Student: The target is an SCP2 domain-containing protein from Actinomycetota.

Target sequence: MNDTRTIQFRVVMAKNDERVDGPDDADTVATIAKADAAMDPTVAFMRGKLKITGPTGPLFDALSSGRAAEVIARLLAG

Starting minibinder: QYSSKEILKEVDKGNKLFVYKAIYRKAEALGKKAIKEVRKAFEKKNPKVYAIPSEKKEFEAFKKMIKEVLEIIKKYQ

Predicted structure:
């Protein structure tokens, strides 16, 4: 599965309260605090507010398609 | 993967997301230290510099930032 790209998004609503989208074994995990989650996710990433583990490729694909913004907004809204 | 010339051309077109992606791809190919240096360079800048500025001064600052980051990457090649 060399070209399978997976990403999980997390919005931290409070200590021990995260809203999660995507597989737990994703190649890339992108995490953002509730306070920053309304920010443009590209800007949030460049400012170090959207934190990642793993490769950046899946994140940039999700940013390009608009999926990152859609997922983060959905998680934020509940 | 992408040359500095290609990246700077996309800066002039306002294709910021492509520019950021291309820079991180170059840094990832060179290793974790290159990635850290690139992230530090971007994190130090005023958020207005990330946007394609409507004013000449803001655009020149953005282009200068991309040139500086590309020079950082070249030092790891």
């Amino acid at each position: 599965m060399n070209d399978t790209r997976t990403i999980q998004f997390r919005v931290v609503m409070a200590k021990n309260d995260e809203r999660v989208d995507g597989p737990d074994d994703a190649d890339t995990v992108a995490t953002i605090a509730k306070a920053d989650a309304a920010m443009d996710p590209t800007v949030a990433f460049m400012r170090g507010k959207l934190k990642i583990t793993g490769p950046t490729g899946p994140l940039f694909d999700a940013l390009s398609s608009g999926r990152a913004a859609e997922v983060i907004a959905r998680l934020l809204a509940g | 993967q992408y040359s500095s010339k290609e990246i700077l051309k996309e800066v002039d077109k306002g294709n910021k997301l492509f520019v950021y992606k291309a820079i991180y791809r170059k840094a990832e190919a060179l290793g974790k230290k290159a990635i850290k240096e690139v992230r530090k360079a971007f994190e130090k800048k005023n958020p207005k510099v990330y946007a394609i500025p409507s004013e000449k001064k803001e655009f020149e600052a953005f282009k200068k930032m991309i040139k500086e980051v590309l020079e950082i990457i070249k030092k790891y090649q």

Tutor: Every structure and outcome here is a computed prediction, untested by experiment.

Student: Does binding rise after the binder substitution F42L?

Tutor: No, predicted binding falls sharply. F42, on the binder's third helix, rests against target M46, and the mutant has no reliable bound pose. Leucine may be too small to replace the ring against methionine.

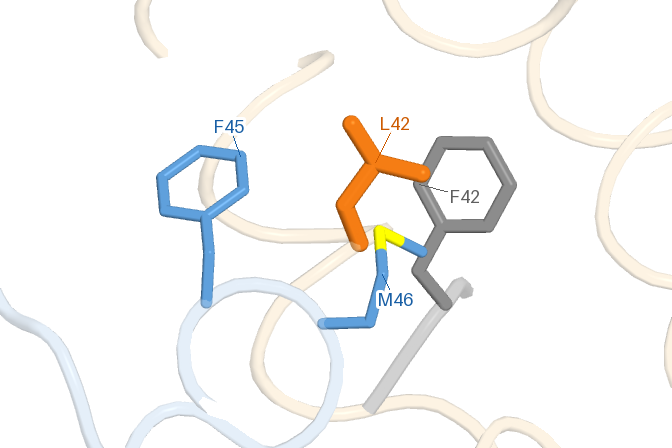
F42L near target F45 and M46, with the old side chain gray, the new one orange and target residues blue. Throughout, dashed lines are the polar contacts of just the one model drawn; the text goes by what most predictions agree on, which may be fewer bonds.

Student: Do Y20F and R39I together strengthen binding?

Tutor: No, modelled binding gets much weaker. Binder Y20, on helix 2, touches target T42, M46 and F60, while binder R39, on helix 3, lies against target F45. The mutant cannot be placed confidently, and neither substitution can be blamed alone.

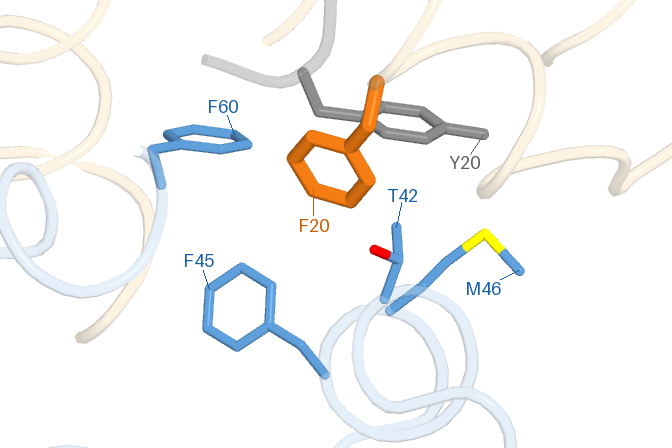
Y20F beside target T42, F45, M46 and F60.

Student: Does P53K make the binder stick better?

Tutor: No, it makes predicted binding worse. This binder loop proline has no lasting target contact, yet the mutant's pose is uncertain. Contacts don't explain it; perhaps proline's rigidity steadies the loop.

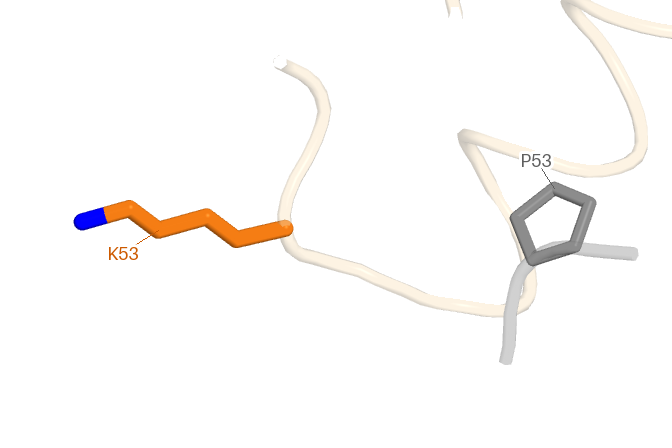
P53K overlaid on the earlier pose, with no target residue close enough to draw.

Student: Is R39Y with P47Y a gain, a loss or neutral?

Tutor: A large predicted loss. In the incumbent, R39 meets target F45 and loop residue P47 meets target R47. With both tyrosines, no convincing complex emerges. Either ring might fit poorly, or the loop might need its proline.

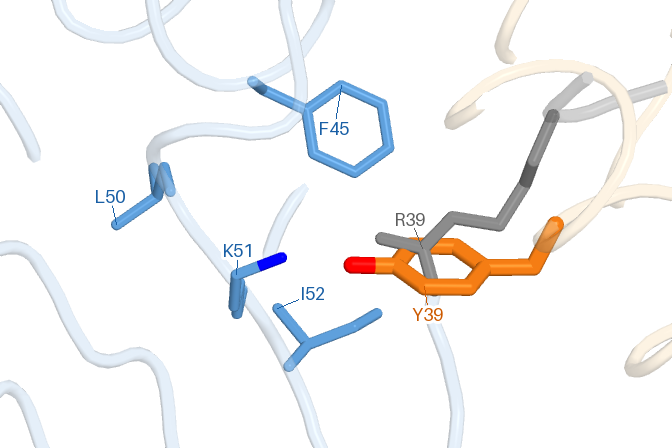
R39Y with target F45, L50, K51 and I52.

Student: Does the R39Q mutant bind more tightly than the incumbent?

Tutor: No, computed binding is weaker. Glutamine is shorter than arginine and uncharged, so it may not reproduce the packing against target F45 in this design. The pose is too uncertain to tell.

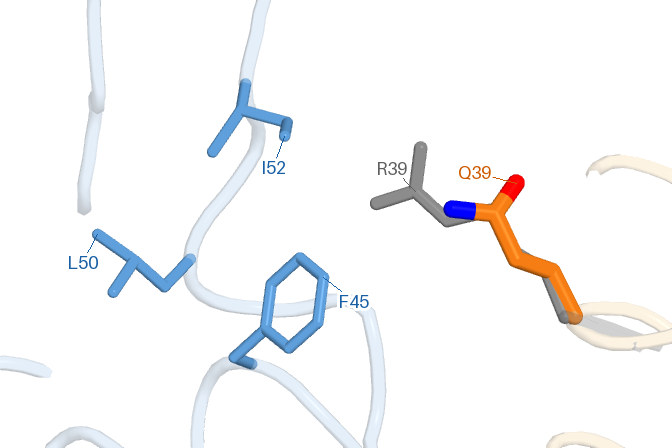
R39Q overlaid on the earlier pose, near target F45, L50 and I52.

Student: Does binding rise after Y24E plus P47W?

Tutor: No, it is predicted to fall steeply, with no dependable pose. Binder Y24, on helix 2, nestles among target F45, M46, T56 and F60. A charged glutamate probably suits that greasy patch badly, but tryptophan also replaces the proline touching target R47, so the causes are entangled.

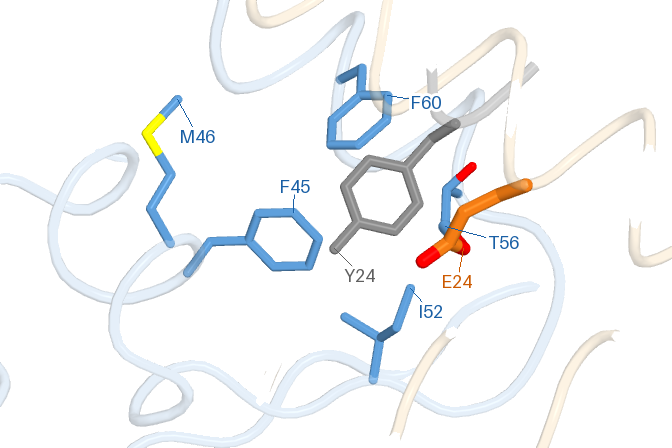
Y24E among target F45, M46, I52, T56 and F60.

Student: Does P47K strengthen binding?

Tutor: No, expected binding gets weaker, and the binder's placement becomes unclear. Lysine could loosen the loop or repel target R47, which the proline contacts.

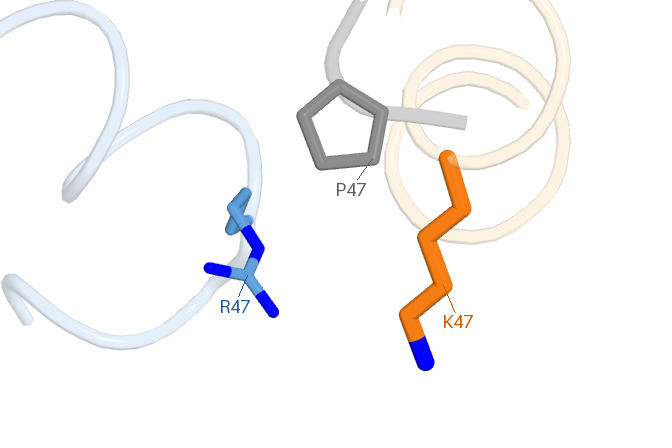
P47K overlaid on the earlier pose, beside target R47.

Student: Does pairing Y20F with R39Q make the binder stick better?

Tutor: Yes, it improves predicted binding, and this mutant becomes the incumbent. The pose shifts. Binder F20 keeps target T42 and M46 but leaves F60. Binder Q39 replaces arginine's packing on target F45 with a hydrogen bond to its backbone, and touches target M46 and G48.

Elsewhere, binder R25 takes over hydrogen bonding to target T56 from binder E28. Binder F42 reaches target R47, binder E43 forms a salt bridge with target K49, and binder Y50 stops packing against target M46. Since R39Q alone fares worse, glutamine seems to suit the shifted pose that accompanies F20, though no mutant isolates Y20F.

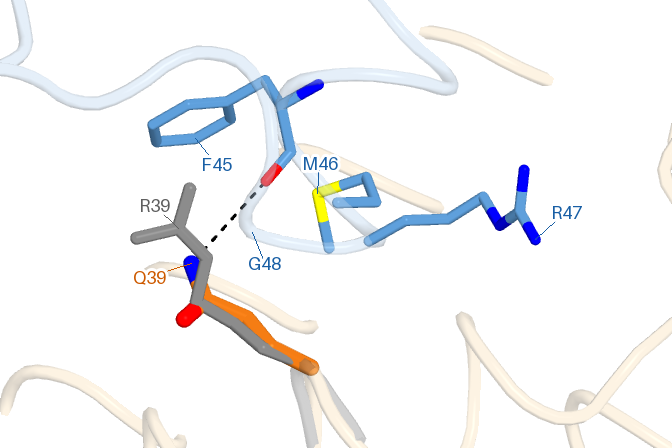
R39Q near target F45, M46, R47 and G48, with the old binder overlaid on the new pose.

Student: Is F20I a gain, a loss or neutral?

Tutor: A large computed loss. The binder's ring lies against target T42 and M46, whereas isoleucine yields no trustworthy pose. Its branching next to the backbone may fit this helical site poorly.

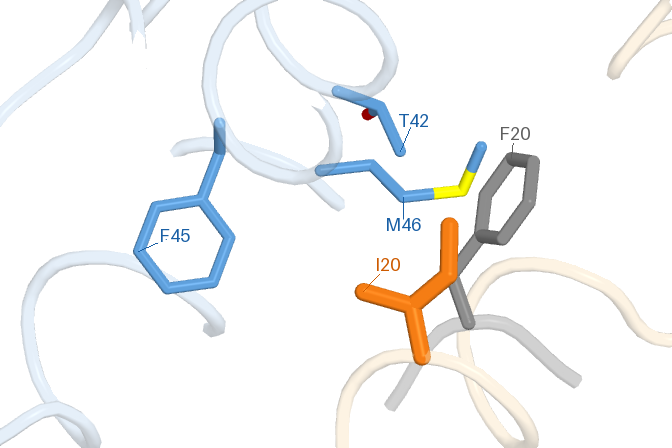
F20I beside target T42, F45 and M46.

Student: Does the F20L mutant bind more tightly than the incumbent?

Tutor: No, predicted binding is weaker. Leucine keeps target M46 but trades T42 for F60. Hydrogen bonding to target T56 reverts from binder R25 to E28, and binder F42 loses target R47. Leucine appears more tolerable than isoleucine, but phenylalanine may better support the shifted arrangement.

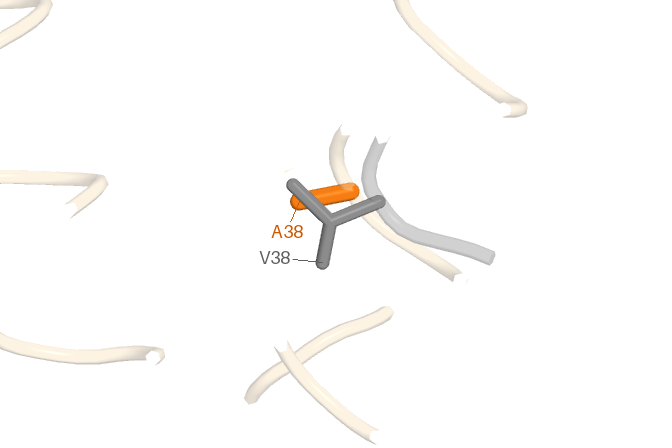
F20L with target T42, M46 and F60.

Student: Does binding rise after V38A?

Tutor: No, modelled binding drops greatly, leaving no reliable pose. Binder V38, on helix 3, only grazes target M46, so direct contact explains little. Valine may instead support the binder's own helix packing.

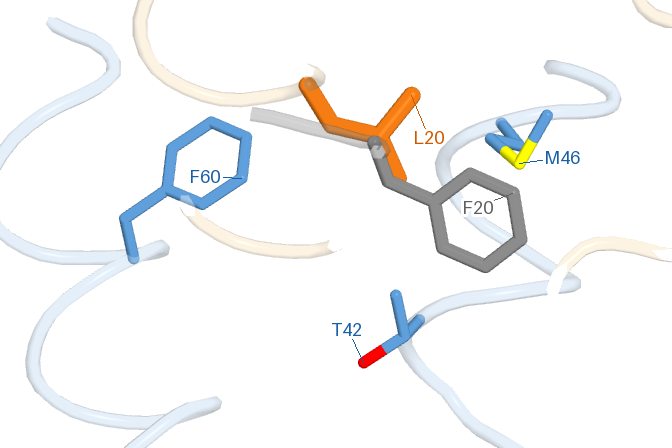
V38A, with no target residue near enough to show.

Student: Does K45R strengthen binding?

Tutor: No, predicted binding gets much weaker. The binder's loop lysine just brushes target R47, and arginine makes no persistent contact. Both are positively charged, and that small contact change doesn't account for so large a loss.

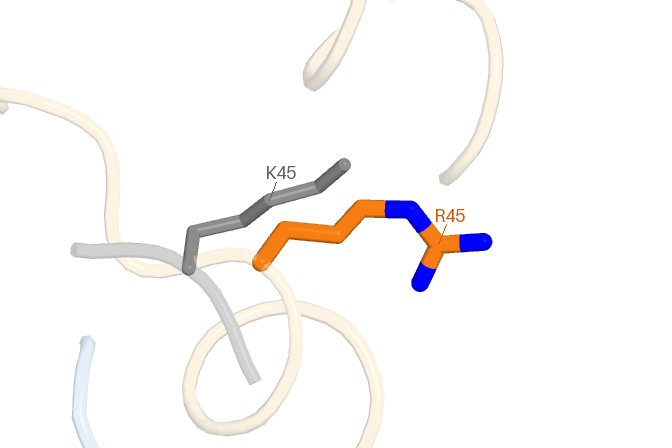
K45R, with the old binder overlaid on the new pose and no target residue within drawing range.

Student: Does F42R make the binder stick better?

Tutor: No, it makes computed binding far worse. Binder F42 now lies against target M46 and R47, and arginine gives no credible pose. It would put positive charge beside a methionine and another arginine. Together with F42L, this suggests the ring matters.

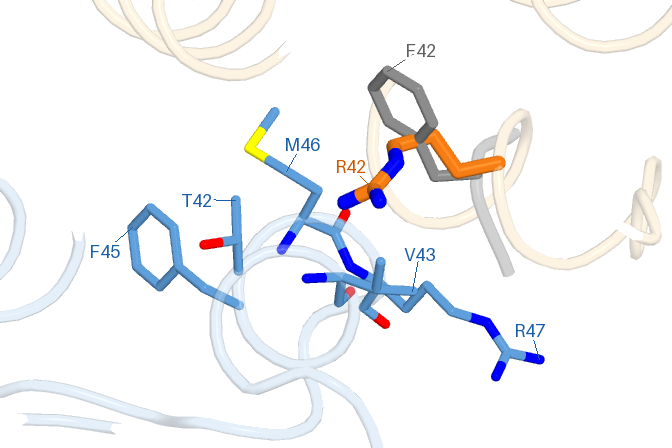
F42R overlaid on the earlier pose, with target T42, V43, F45, M46 and R47.

Student: Is E60K a gain, a loss or neutral?

Tutor: A predicted gain, so it joins the incumbent. Neither side chain at this site on binder helix 4 touches the target consistently, so contacts offer no explanation. Reversing the charge might affect the binder's fold or longer-range electrostatics.

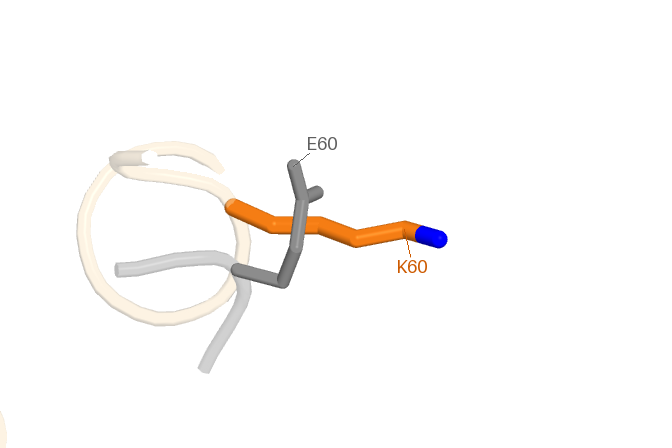
E60K, with no target residue close enough to appear.

Student: Does the L17F mutant bind more tightly than the incumbent?

Tutor: Yes, it is predicted to bind more tightly, and it is carried forward. Binder L17, on helix 2, contacts target F60, L63 and S64. Phenylalanine keeps those and adds target T42, while binder R25 gains packing against target F60. The larger ring probably fills this largely hydrophobic patch better.

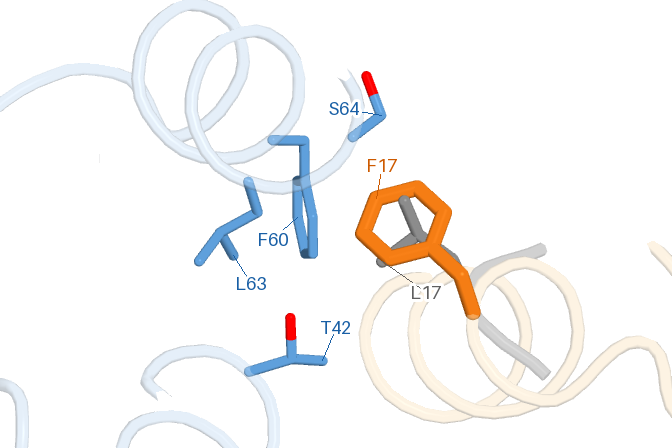
L17F among target T42, F60, L63 and S64.

Student: Does binding rise after Y24I with K45Y?

Tutor: No, predicted binding stays about flat, and the incumbent stands. Binder I24 retains tyrosine's contacts with target F45, M46, T56 and F60. Binder Y45 makes a backbone hydrogen bond to target R47, which lysine only skims. Binder E28 replaces R25 at target T56, while binder R25 loses target F60 and binder F42 loses target R47. These changes may cancel, but the substitutions' separate effects are unknown.

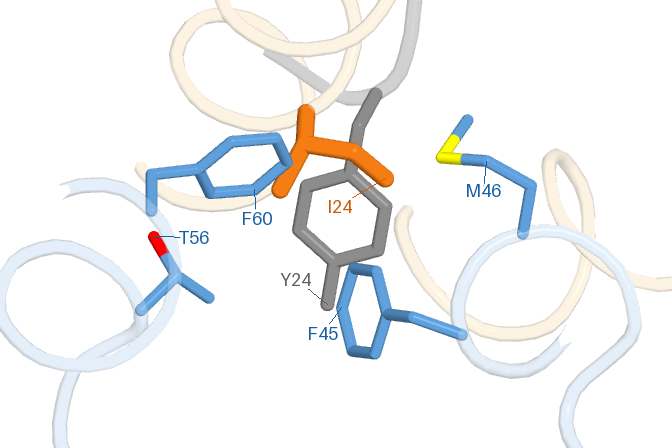
Y24I against target F45, M46, T56 and F60.

Student: Which design is best overall?

Tutor: The one carrying L17F, Y20F, R39Q and E60K. Its predicted binding is far better than the starting design's, and its interface is modelled with confidence.

Final sequence: QYSSKEILKEVDKGNKFFVFKAIYRKAEALGKKAIKEVQKAFEKKNPKVYAIPSEKKEFKAFKKMIKEVLEIIKKYQ

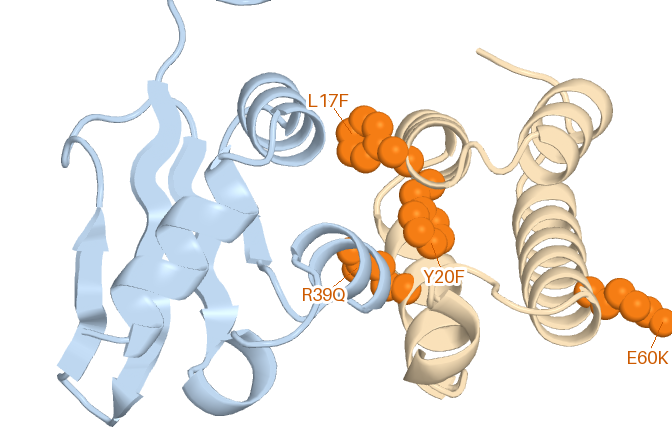
The final complex, with the target pale blue, the binder pale orange and side chains that differ from the start as orange spheres.

Student: What does this target want from a binder?

Tutor: The predictions favor aromatic side chains around target M46 and F60, particularly phenylalanines at binder positions 17, 20 and 42. Binder Y24 covers the same patch, though isoleucine is tolerated there alongside K45Y. Binder K21 adds packing against target F60, and binder Y50 against target V43 and R47.

Around that core, they favor polar partners: binder R25 for target T56, binder E43 for target R47 and K49, and binder Q39, when paired with F20, for the backbone of target F45. Away from the interface, they prefer lysine to glutamate at binder position 60.

They disfavor leucine or isoleucine at binder position 20, leucine or arginine at 42, and lysine in place of the loop prolines at 47 and 53. Even mild-looking substitutions at the binder's margins, V38A and K45R, are predicted to be costly.